# Side-chain swaps in a nanobody against a Deferribacter DUF3783 protein

The target is a DUF3783 domain-containing protein from Deferribacter, possibly just one domain of it.

Target sequence: MSGKKVLACGLDGEQKDLLMDLCSQKGFDYIFAYRNQDDLLIKDILNGAGNFEKGDIHSEVLIMFAGAEQNEIIDFIESYKKVDLPKPLFCMVTEHNLNWSLKELLDHLVKEREEVKRYMQNRNNNK

Starting nanobody, numbered sequentially along the chain: EVQLVESGGGLVQAGGSLRLSCVASGINVRYSWLAWYRQPPGNERDWVATILGESLQYADSVKGRFTVSRDNAKNTLYLQMNSLEPEDTATYYCWDYQEAIWGQGTLVTVSS

Predicted starting complex, target first:
């Protein structure tokens, strides 16, 4: 079994500490990504490209799973909700999004969230 | 409020087929990261299948027998179960990864 990882964006120093503790408890490795990696591909970031101790933090919070089994992902998510961490955009690596840039991934997830909001608003208005 | 409601469970003979439905509200099934899980009597919940975008993944125990699909117009996720075996007996749950919400479940009993 290859190592299971969390790729995270948008967390400040205290929030990063909380995530690192959760990852340690659940046996996940972790990678924090910053805005200066926006043009890098997800696959390259997961392999350590542009790995800095500190950088500009994204406004969106991302928690992306790589190399984890589905039971491990659900266990992590249920535990994540009990920690004092912001509600994130959750995602997993797929054969498609592995080849996106970090910016493309975040823009895609935000766009999907906005489409859901518009869909729900239209249903309420049509009642 | 997000809600997932499973239906379609029942008693079926081994070798038979059954289609489960998960009707969603408060989310859009088209964009959702969703899964089917099952809980056999006296056991923990166990993963069956996941859908995210065009990515479909199945547990080894159900590959070739079970198929996940969506109906975006009905905001519904389906699980088509063929060649059912007694070991498939379980309560089947729909799960939304983003909202961390379970449905209430639907019981499938496969008789030998």
């Amino acid at each position: 079994m290859s190592g299971k990882k969390v790729l995270a964006c948008g967390l400040d120093g205290e929030q990063k500490d909380l995530l690192m503790d959760l990852c340690s408890q659940k046996g996940f490795d972790y990678i924090f990504a910053y805005r200066n990696q926006d043009d890098l591909l997800i696959k390259d970031i997961l392999n350590g490209a542009g790995n800095f101790e500190k950088g500009d933090i994204h406004s969106e919070v991302l928690i992306m799973f790589a190399g984890a089994e589905q039971n491990e992902i659900i266990d992590f998510i249920e535990s994540y909700k009990k920690v004092d961490l912001p509600k994130p955009l959750f995602c997993m690596v797929t054969e498609h999004n592995l080849n996106w840039s970090l910016k493309e991934l975040l823009d895609h997830l935000v766009k999907e969230r906005e489409e859901v909001k518009r869909y729900m608003q239209n249903r309420n208005n049509n009642k | 409020e997000v809600q997932l409601v499973e239906s379609g469970g029942g008693l079926v003979q081994a070798g038979g087929s059954l289609r489960l439905s998960c009707v969603a509200s408060g989310i859009n099934v088209r964009y959702s990261w969703l899964a089917w899980y099952r809980q056999p009597p006296g056991n923990e919940r166990d993963w069956v299948a996941t859908i995210l975008g065009e990515s479909l993944q199945y547990a080894d125990s159900v590959k070739g027998r079970f198929t996940v699909s969506r109906d975006n117009a009905k905001n519904t996720l389906y699980l088509q179960m063929n060649s059912l075996e007694p070991e498939d007996t379980a309560t089947y749950y729909c799960w939304d990864y983003q909202e961390a919400i379970w449905g209430q479940g639907t019981l499938v009993t496969v008789s030998s």

All structures and outcomes here are computed predictions, and none has been tested in the lab.

## W33T, T50I and E99R

For the W33T, T50I, E99R variant, predicted binding strength shrinks sharply against the starting design, which remains the running best. No reliable pose emerges, so only the old contacts offer clues. The binder's Trp33, in CDR1, fills a hydrophobic patch of target Phe65, Ile73, Phe90, Cys91 and Met92, probably too broad for threonine. Isoleucine cannot reproduce the hydrogen bond from CDR2's Thr50 to target Gln70, and arginine reverses the charge that pairs CDR3's Glu99 with target Lys87.

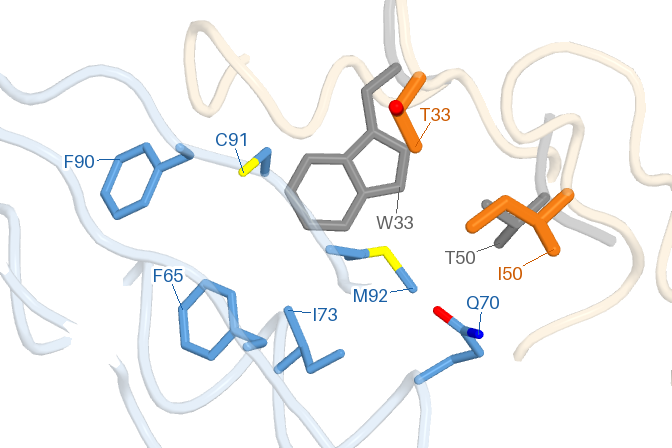
W33T and T50I near target Phe65, Gln70 and Phe90, with old side chains gray, new ones orange and target residues blue. Dashes in these pictures mark polar contacts in a single prediction; the description keeps to bonds found in a majority of the models.

## W33M, E54R and Q98K

With W33M, E54R and Q98K, the binder's modelled affinity falls steeply, again without a trustworthy pose. Methionine is hydrophobic but lacks tryptophan's flat ring. CDR3's Gln98 normally hydrogen-bonds to the backbone of target Pro88 and Phe90, which lysine may mimic poorly. CDR2's Glu54 only brushes target His96, making it a less obvious suspect.

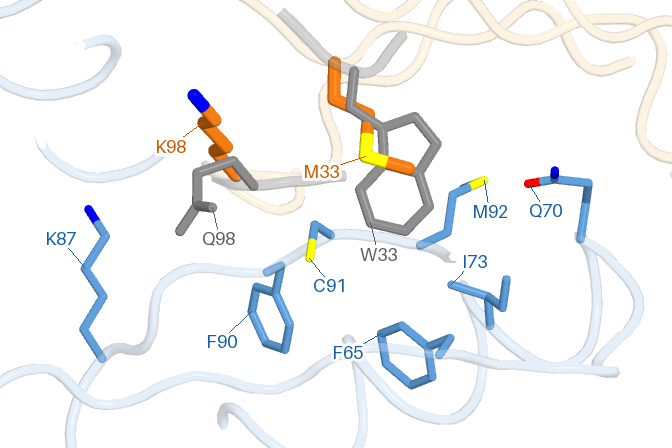
W33M and Q98K near target Ile73, Lys87, Phe90 and Met92.

## W33H and T50H

All told, the W33H, T50H variant is predicted to bind the target far more weakly, and its placement is uncertain. Histidine is aromatic, but smaller and more polar than tryptophan. At position 50 it may instead be too bulky beside target Gln70.

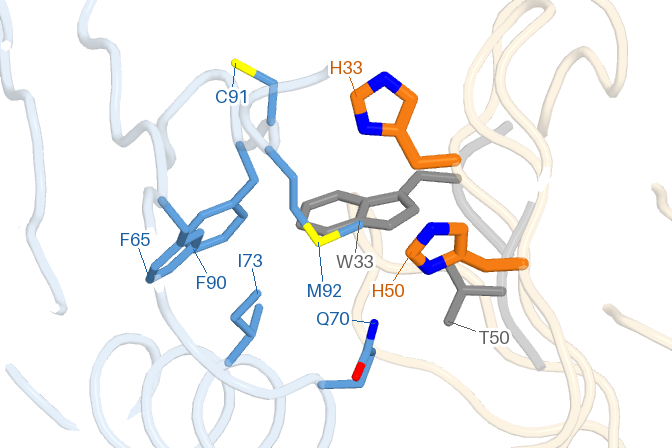
W33H and T50H near target Gln70, Ile73 and Phe90.

## I27E, Y31K and Q98M

Introducing I27E, Y31K and Q98M is expected to lower binding greatly, and the model cannot settle on a pose. In CDR1, Ile27 only grazes target Tyr119 and Met120, while Tyr31 lies against target Glu112 and Glu115. Lysine might seem to suit those acids, but no benefit shows. Methionine at 98 lacks the amide for bonding to the target's backbone, a plausible cost.

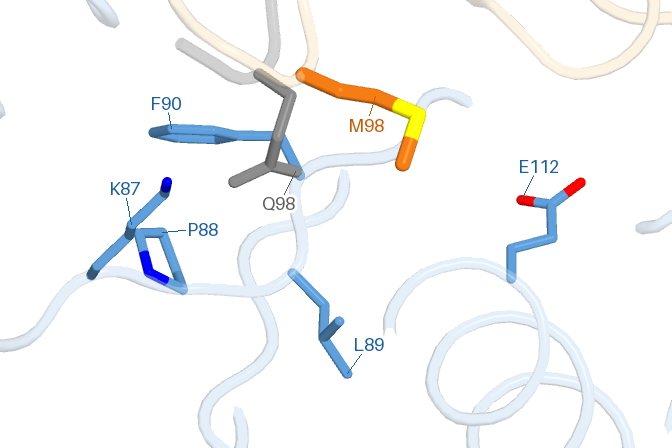
Q98M near target Pro88, Leu89 and Phe90.

## W33T, Q57S and W95L

Per the model, binding after W33T, Q57S and W95L moves far downward. This time there is a pose to inspect. Of the tryptophan's whole patch, Thr33 reaches only target Met92, and Ser57 in CDR2 loses the hydrogen bond to target Gln70. CDR3's Leu95 still meets target Ile74, so the emptied patch looks the likelier problem.

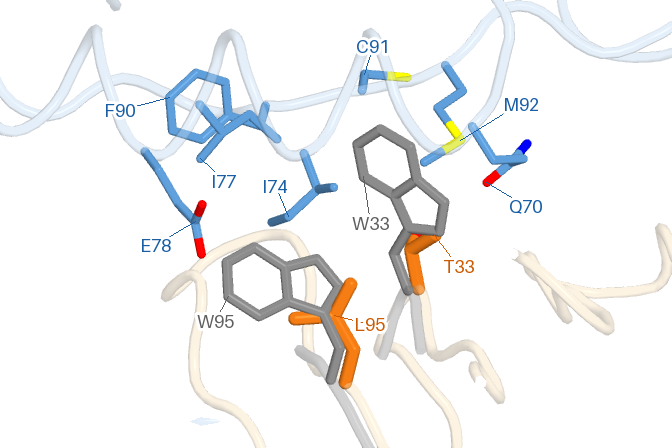
W33T and W95L near target Ile74, Phe90 and Met92.

## Y31V and L52Q

If the binder is given Y31V and L52Q, it will likely bind the target better, and this becomes the running best. In CDR2, Leu52 rests on target Met92 and Thr94. Gln52 lies against target Cys91 and Met92 and adds a hydrogen bond to the Met92 backbone, which leucine's side chain cannot make.

Val31 keeps target Glu112 but releases Glu115, which now forms a salt bridge with binder Arg30. Either new polar contact could outweigh the hydrogen bond that Thr50 loses to target Gln70.

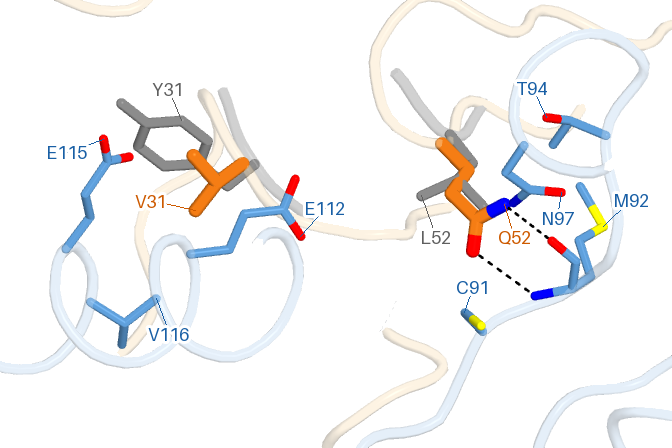
L52Q and Y31V near target Cys91, Met92, Glu112 and Glu115.

## R30F, T50R and Y97W

For the R30F, T50R, Y97W variant, computed binding strength shrinks drastically, with no dependable pose. Phenylalanine cannot keep the salt bridge to target Glu115. CDR3's Tyr97 sits against target Ile73 and Ile77 and hydrogen-bonds to Gln70. Enlarging both it and Thr50 may overcrowd that helix.

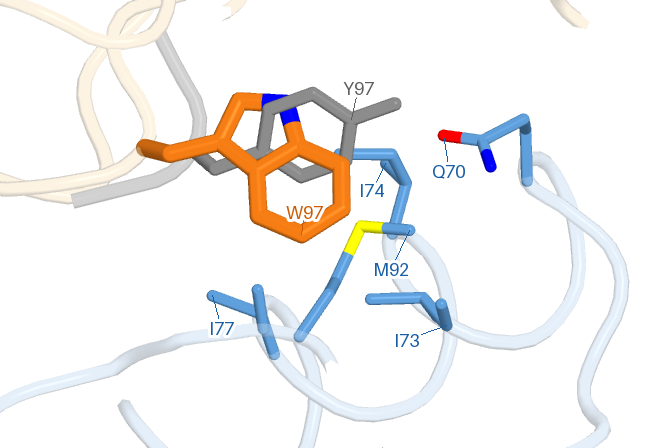
Y97W near target Gln70, Ile73 and Ile77.

## W33H, W95F and E99D

Once W33H, W95F and E99D go in, predicted affinity falls a long way. Asp99 preserves the salt bridge to target Lys87, and Phe95 keeps target Ile74 while giving up Glu78. His33, however, holds only target Cys91, suggesting that a small polar ring cannot stand in for tryptophan.

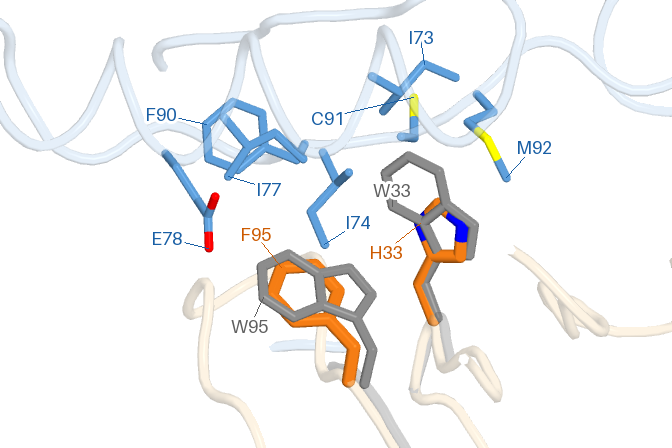
W33H and W95F near target Ile74, Glu78 and Cys91.

## G26V, Q52H and E99S

Overall, the G26V, Q52H, E99S variant binds more weakly in the model. Val26 in CDR1 picks up target Met120, but His52 loses target Cys91 and Met92, backbone hydrogen bond included, and Ser99 cannot form the salt bridge to target Lys87. Binder Trp33 also slips off target Phe65. The added hydrophobic contact apparently cannot cover these losses.

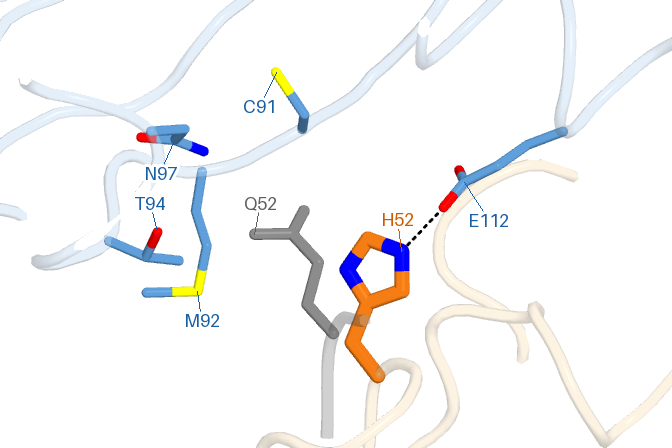
Q52H near target Cys91, Met92 and Glu112.

## N28L, V31I and Y97F

Introducing N28L, V31I and Y97F is predicted to raise binding, and all three carry forward into the running best. In CDR1, Leu28 keeps asparagine's contacts with target Val116 and Tyr119 and adds Glu115, plausibly a better match for that partly greasy helix face. Ile31 still touches target Glu112.

Phe97 stays on target Ile73 and Ile77. Its missing hydroxyl costs the hydrogen bond to target Gln70, but binder Thr50 regains one there. The gain comes even though Gln52 loses its bond to the target's backbone.

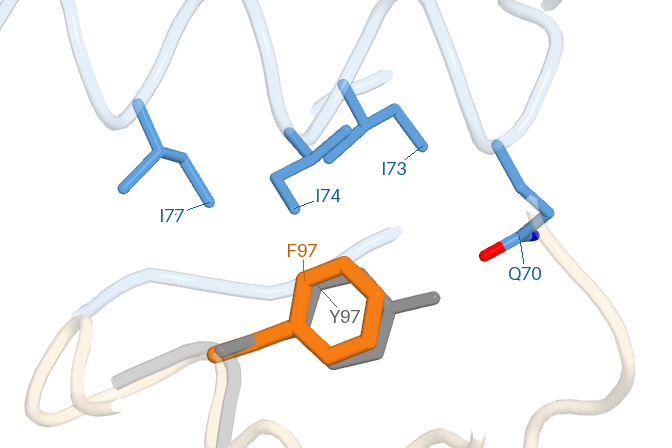
Y97F near target Gln70, Ile73 and Ile77.

## L28I, R30E and F97Y

Per the model, binding after L28I, R30E and F97Y moves neither up nor down, so the running best stands. Ile28 matches leucine's contacts. Tyr97 takes the hydrogen bond to target Gln70 back from Thr50, suggesting that either can supply it. Glu30 loses the salt bridge to target Glu115, which therefore seems dispensable.

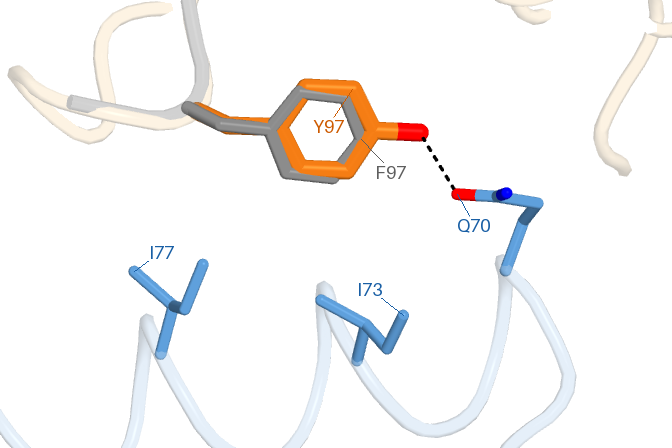
F97Y near target Gln70, Ile73 and Ile77.

## I27R, T50D and F97M

Given I27R, T50D and F97M, the binder will likely bind much worse. Arg27 stays as peripheral as isoleucine, but Asp50 all but leaves target Gln70, and Met97 abandons target Ile73 and Ile77 for Met92. Binder Trp33 also loses target Phe90, and Gln98 its bond to target Pro88. The ring at 97 may help hold these neighbours in place.

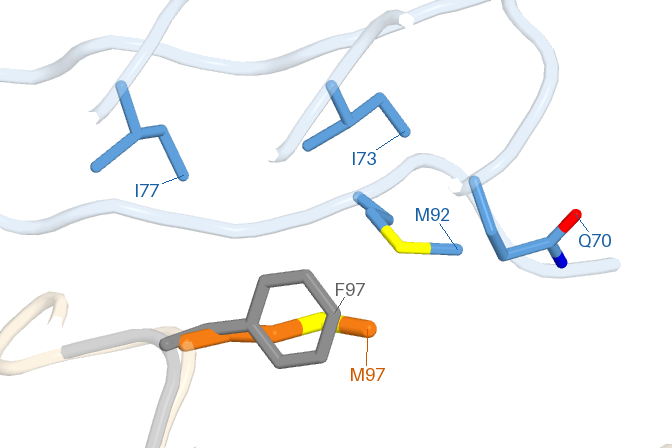
F97M near target Ile73, Ile77 and Met92.

## L28V, Q52V and F97S

For the L28V, Q52V, F97S variant, expected binding strength shrinks. Val28 no longer reaches target Glu115, while Val52 sits on target Met92 and Thr94. Ser97 is too small to cover target Ile73 and Ile77, and neighbouring Gln98 loses its hydrogen bonds to the target's backbone, again hinting that the ring supports CDR3.

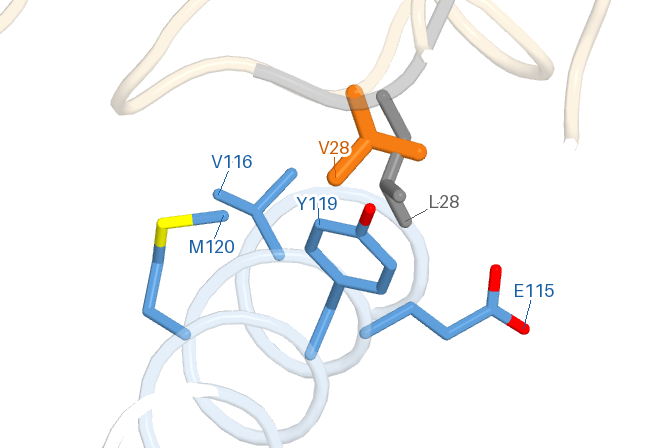
L28V near target Glu115, Val116 and Tyr119.

## F97L and E99K

With F97L and E99K, modelled affinity falls heavily. Leu97 keeps target Ile77 but shifts from Ile73 toward Phe90 and Cys91, while binder Trp33 loses target Ile73 and Phe90. Lys99 makes no lasting contact, as might be expected from a positive charge facing target Lys87. Either swap could account for the drop.

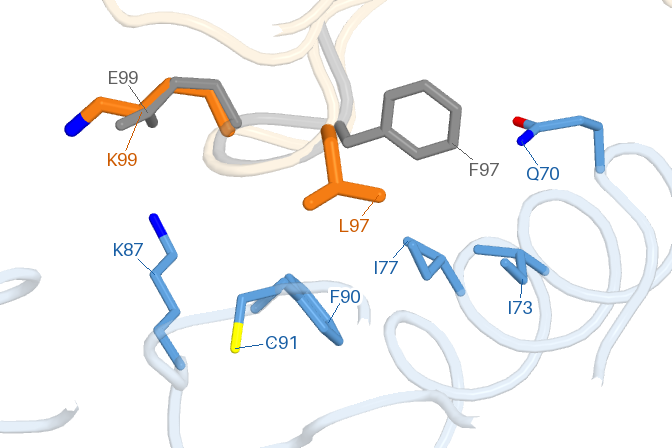
F97L and E99K near target Ile77, Lys87 and Phe90.

## R30K, I31Y and S55H

All told, the R30K, I31Y, S55H variant is predicted to bind more strongly, and it becomes the running best. Lys30 drops the salt bridge to target Glu115, but the restored Tyr31 hydrogen-bonds to that residue while lying against it and Glu112.

In CDR2, where Ser55 has no stable contact, His55 reaches target Met92, Thr94 and Glu95, hydrogen-bonding to the last. Binder Gln52 also recovers its bond to the target's Met92 backbone. Both new rings pair surface coverage with a polar group, so both may contribute.

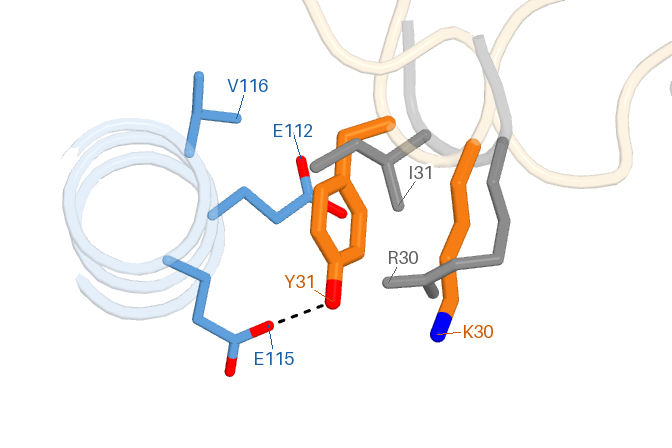
I31Y and R30K near target Glu112, Glu115 and Val116.

## H55S and Q57L

Introducing H55S and Q57L leaves computed binding essentially intact, and neither is kept. Ser55 touches only target Thr94, losing the bond to Glu95, while Leu57 settles on target Met92, which glutamine merely skims. Either the leucine compensates, or the histidine matters less than its contacts suggest.

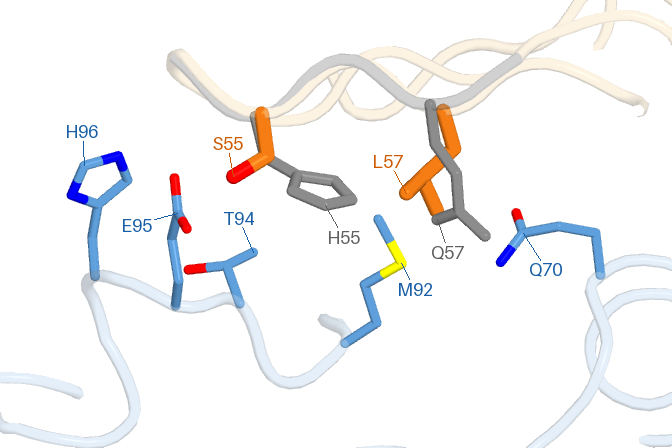
H55S and Q57L near target Met92, Thr94 and Glu95.

## E54N, Q57D and F97M

Per the model, binding after E54N, Q57D and F97M moves steeply downward. Asn54 lets go of target His96, and Asp57 finds no partner. Met97 keeps target Ile77 but leaves Ile73 and Ile74 for Phe90, Cys91 and Met92, while binder Trp33 loses target Phe65, Ile73 and Phe90. The flexible chain seems to intrude on the tryptophan's site.

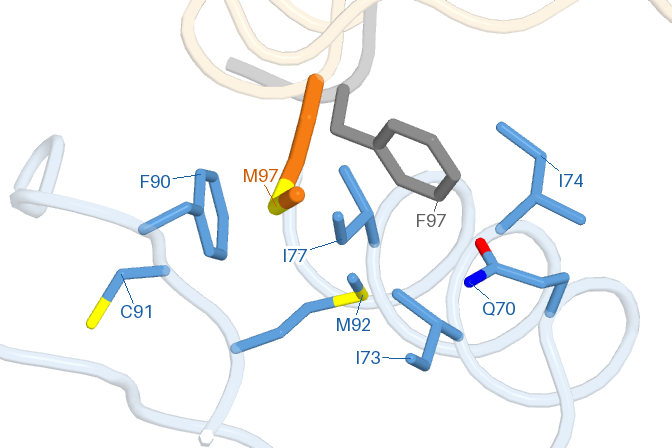
F97M near target Ile73, Ile77, Phe90 and Met92.

## What the predictions favor

The best design overall is the R30K, I31Y, S55H variant. It differs from the start by N28L, R30K, L52Q, S55H and Y97F, and is predicted to bind far better, with a confidently modelled interface.

Final sequence: EVQLVESGGGLVQAGGSLRLSCVASGILVKYSWLAWYRQPPGNERDWVATIQGEHLQYADSVKGRFTVSRDNAKNTLYLQMNSLEPEDTATYYCWDFQEAIWGQGTLVTVSS

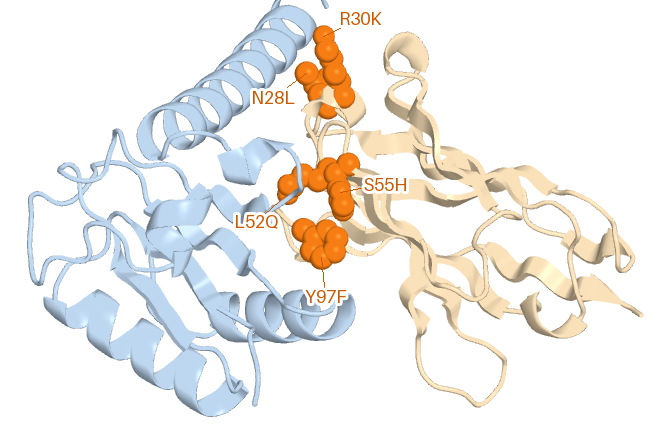
The whole final complex, with the target pale blue, the binder pale orange and side chains that differ from the start as orange spheres.

Since the swaps always come in groups, these preferences are inferences. Above all, the predictions favor an aromatic core: binder Trp33 on the target's Phe65, Ile73 and Phe90 to Met92 patch, with phenylalanine or tyrosine at 97 on target Ile73 and Ile77. Binder Trp95 and the framework's Tyr37 and Trp102 cover target Ile74.

Around that core, they favor specific polar partners. The binder's Gln98 and Gln52 bond to the target's backbone, its small Thr50 meets target Gln70, and an acid at 99 faces target Lys87. The edges are more forgiving: leucine or isoleucine at 28 suits target Val116 and Tyr119, tyrosine at 31 suits target Glu112 and Glu115, and histidine at 55 is an option near target Glu95.

The changes to avoid are those seen only in variants with weaker predicted binding: shrinking Trp33 or Trp95, putting tryptophan or a nonaromatic residue at 97, replacing Gln98, making position 50 bulky or charged, and removing or reversing the negative charge at 99.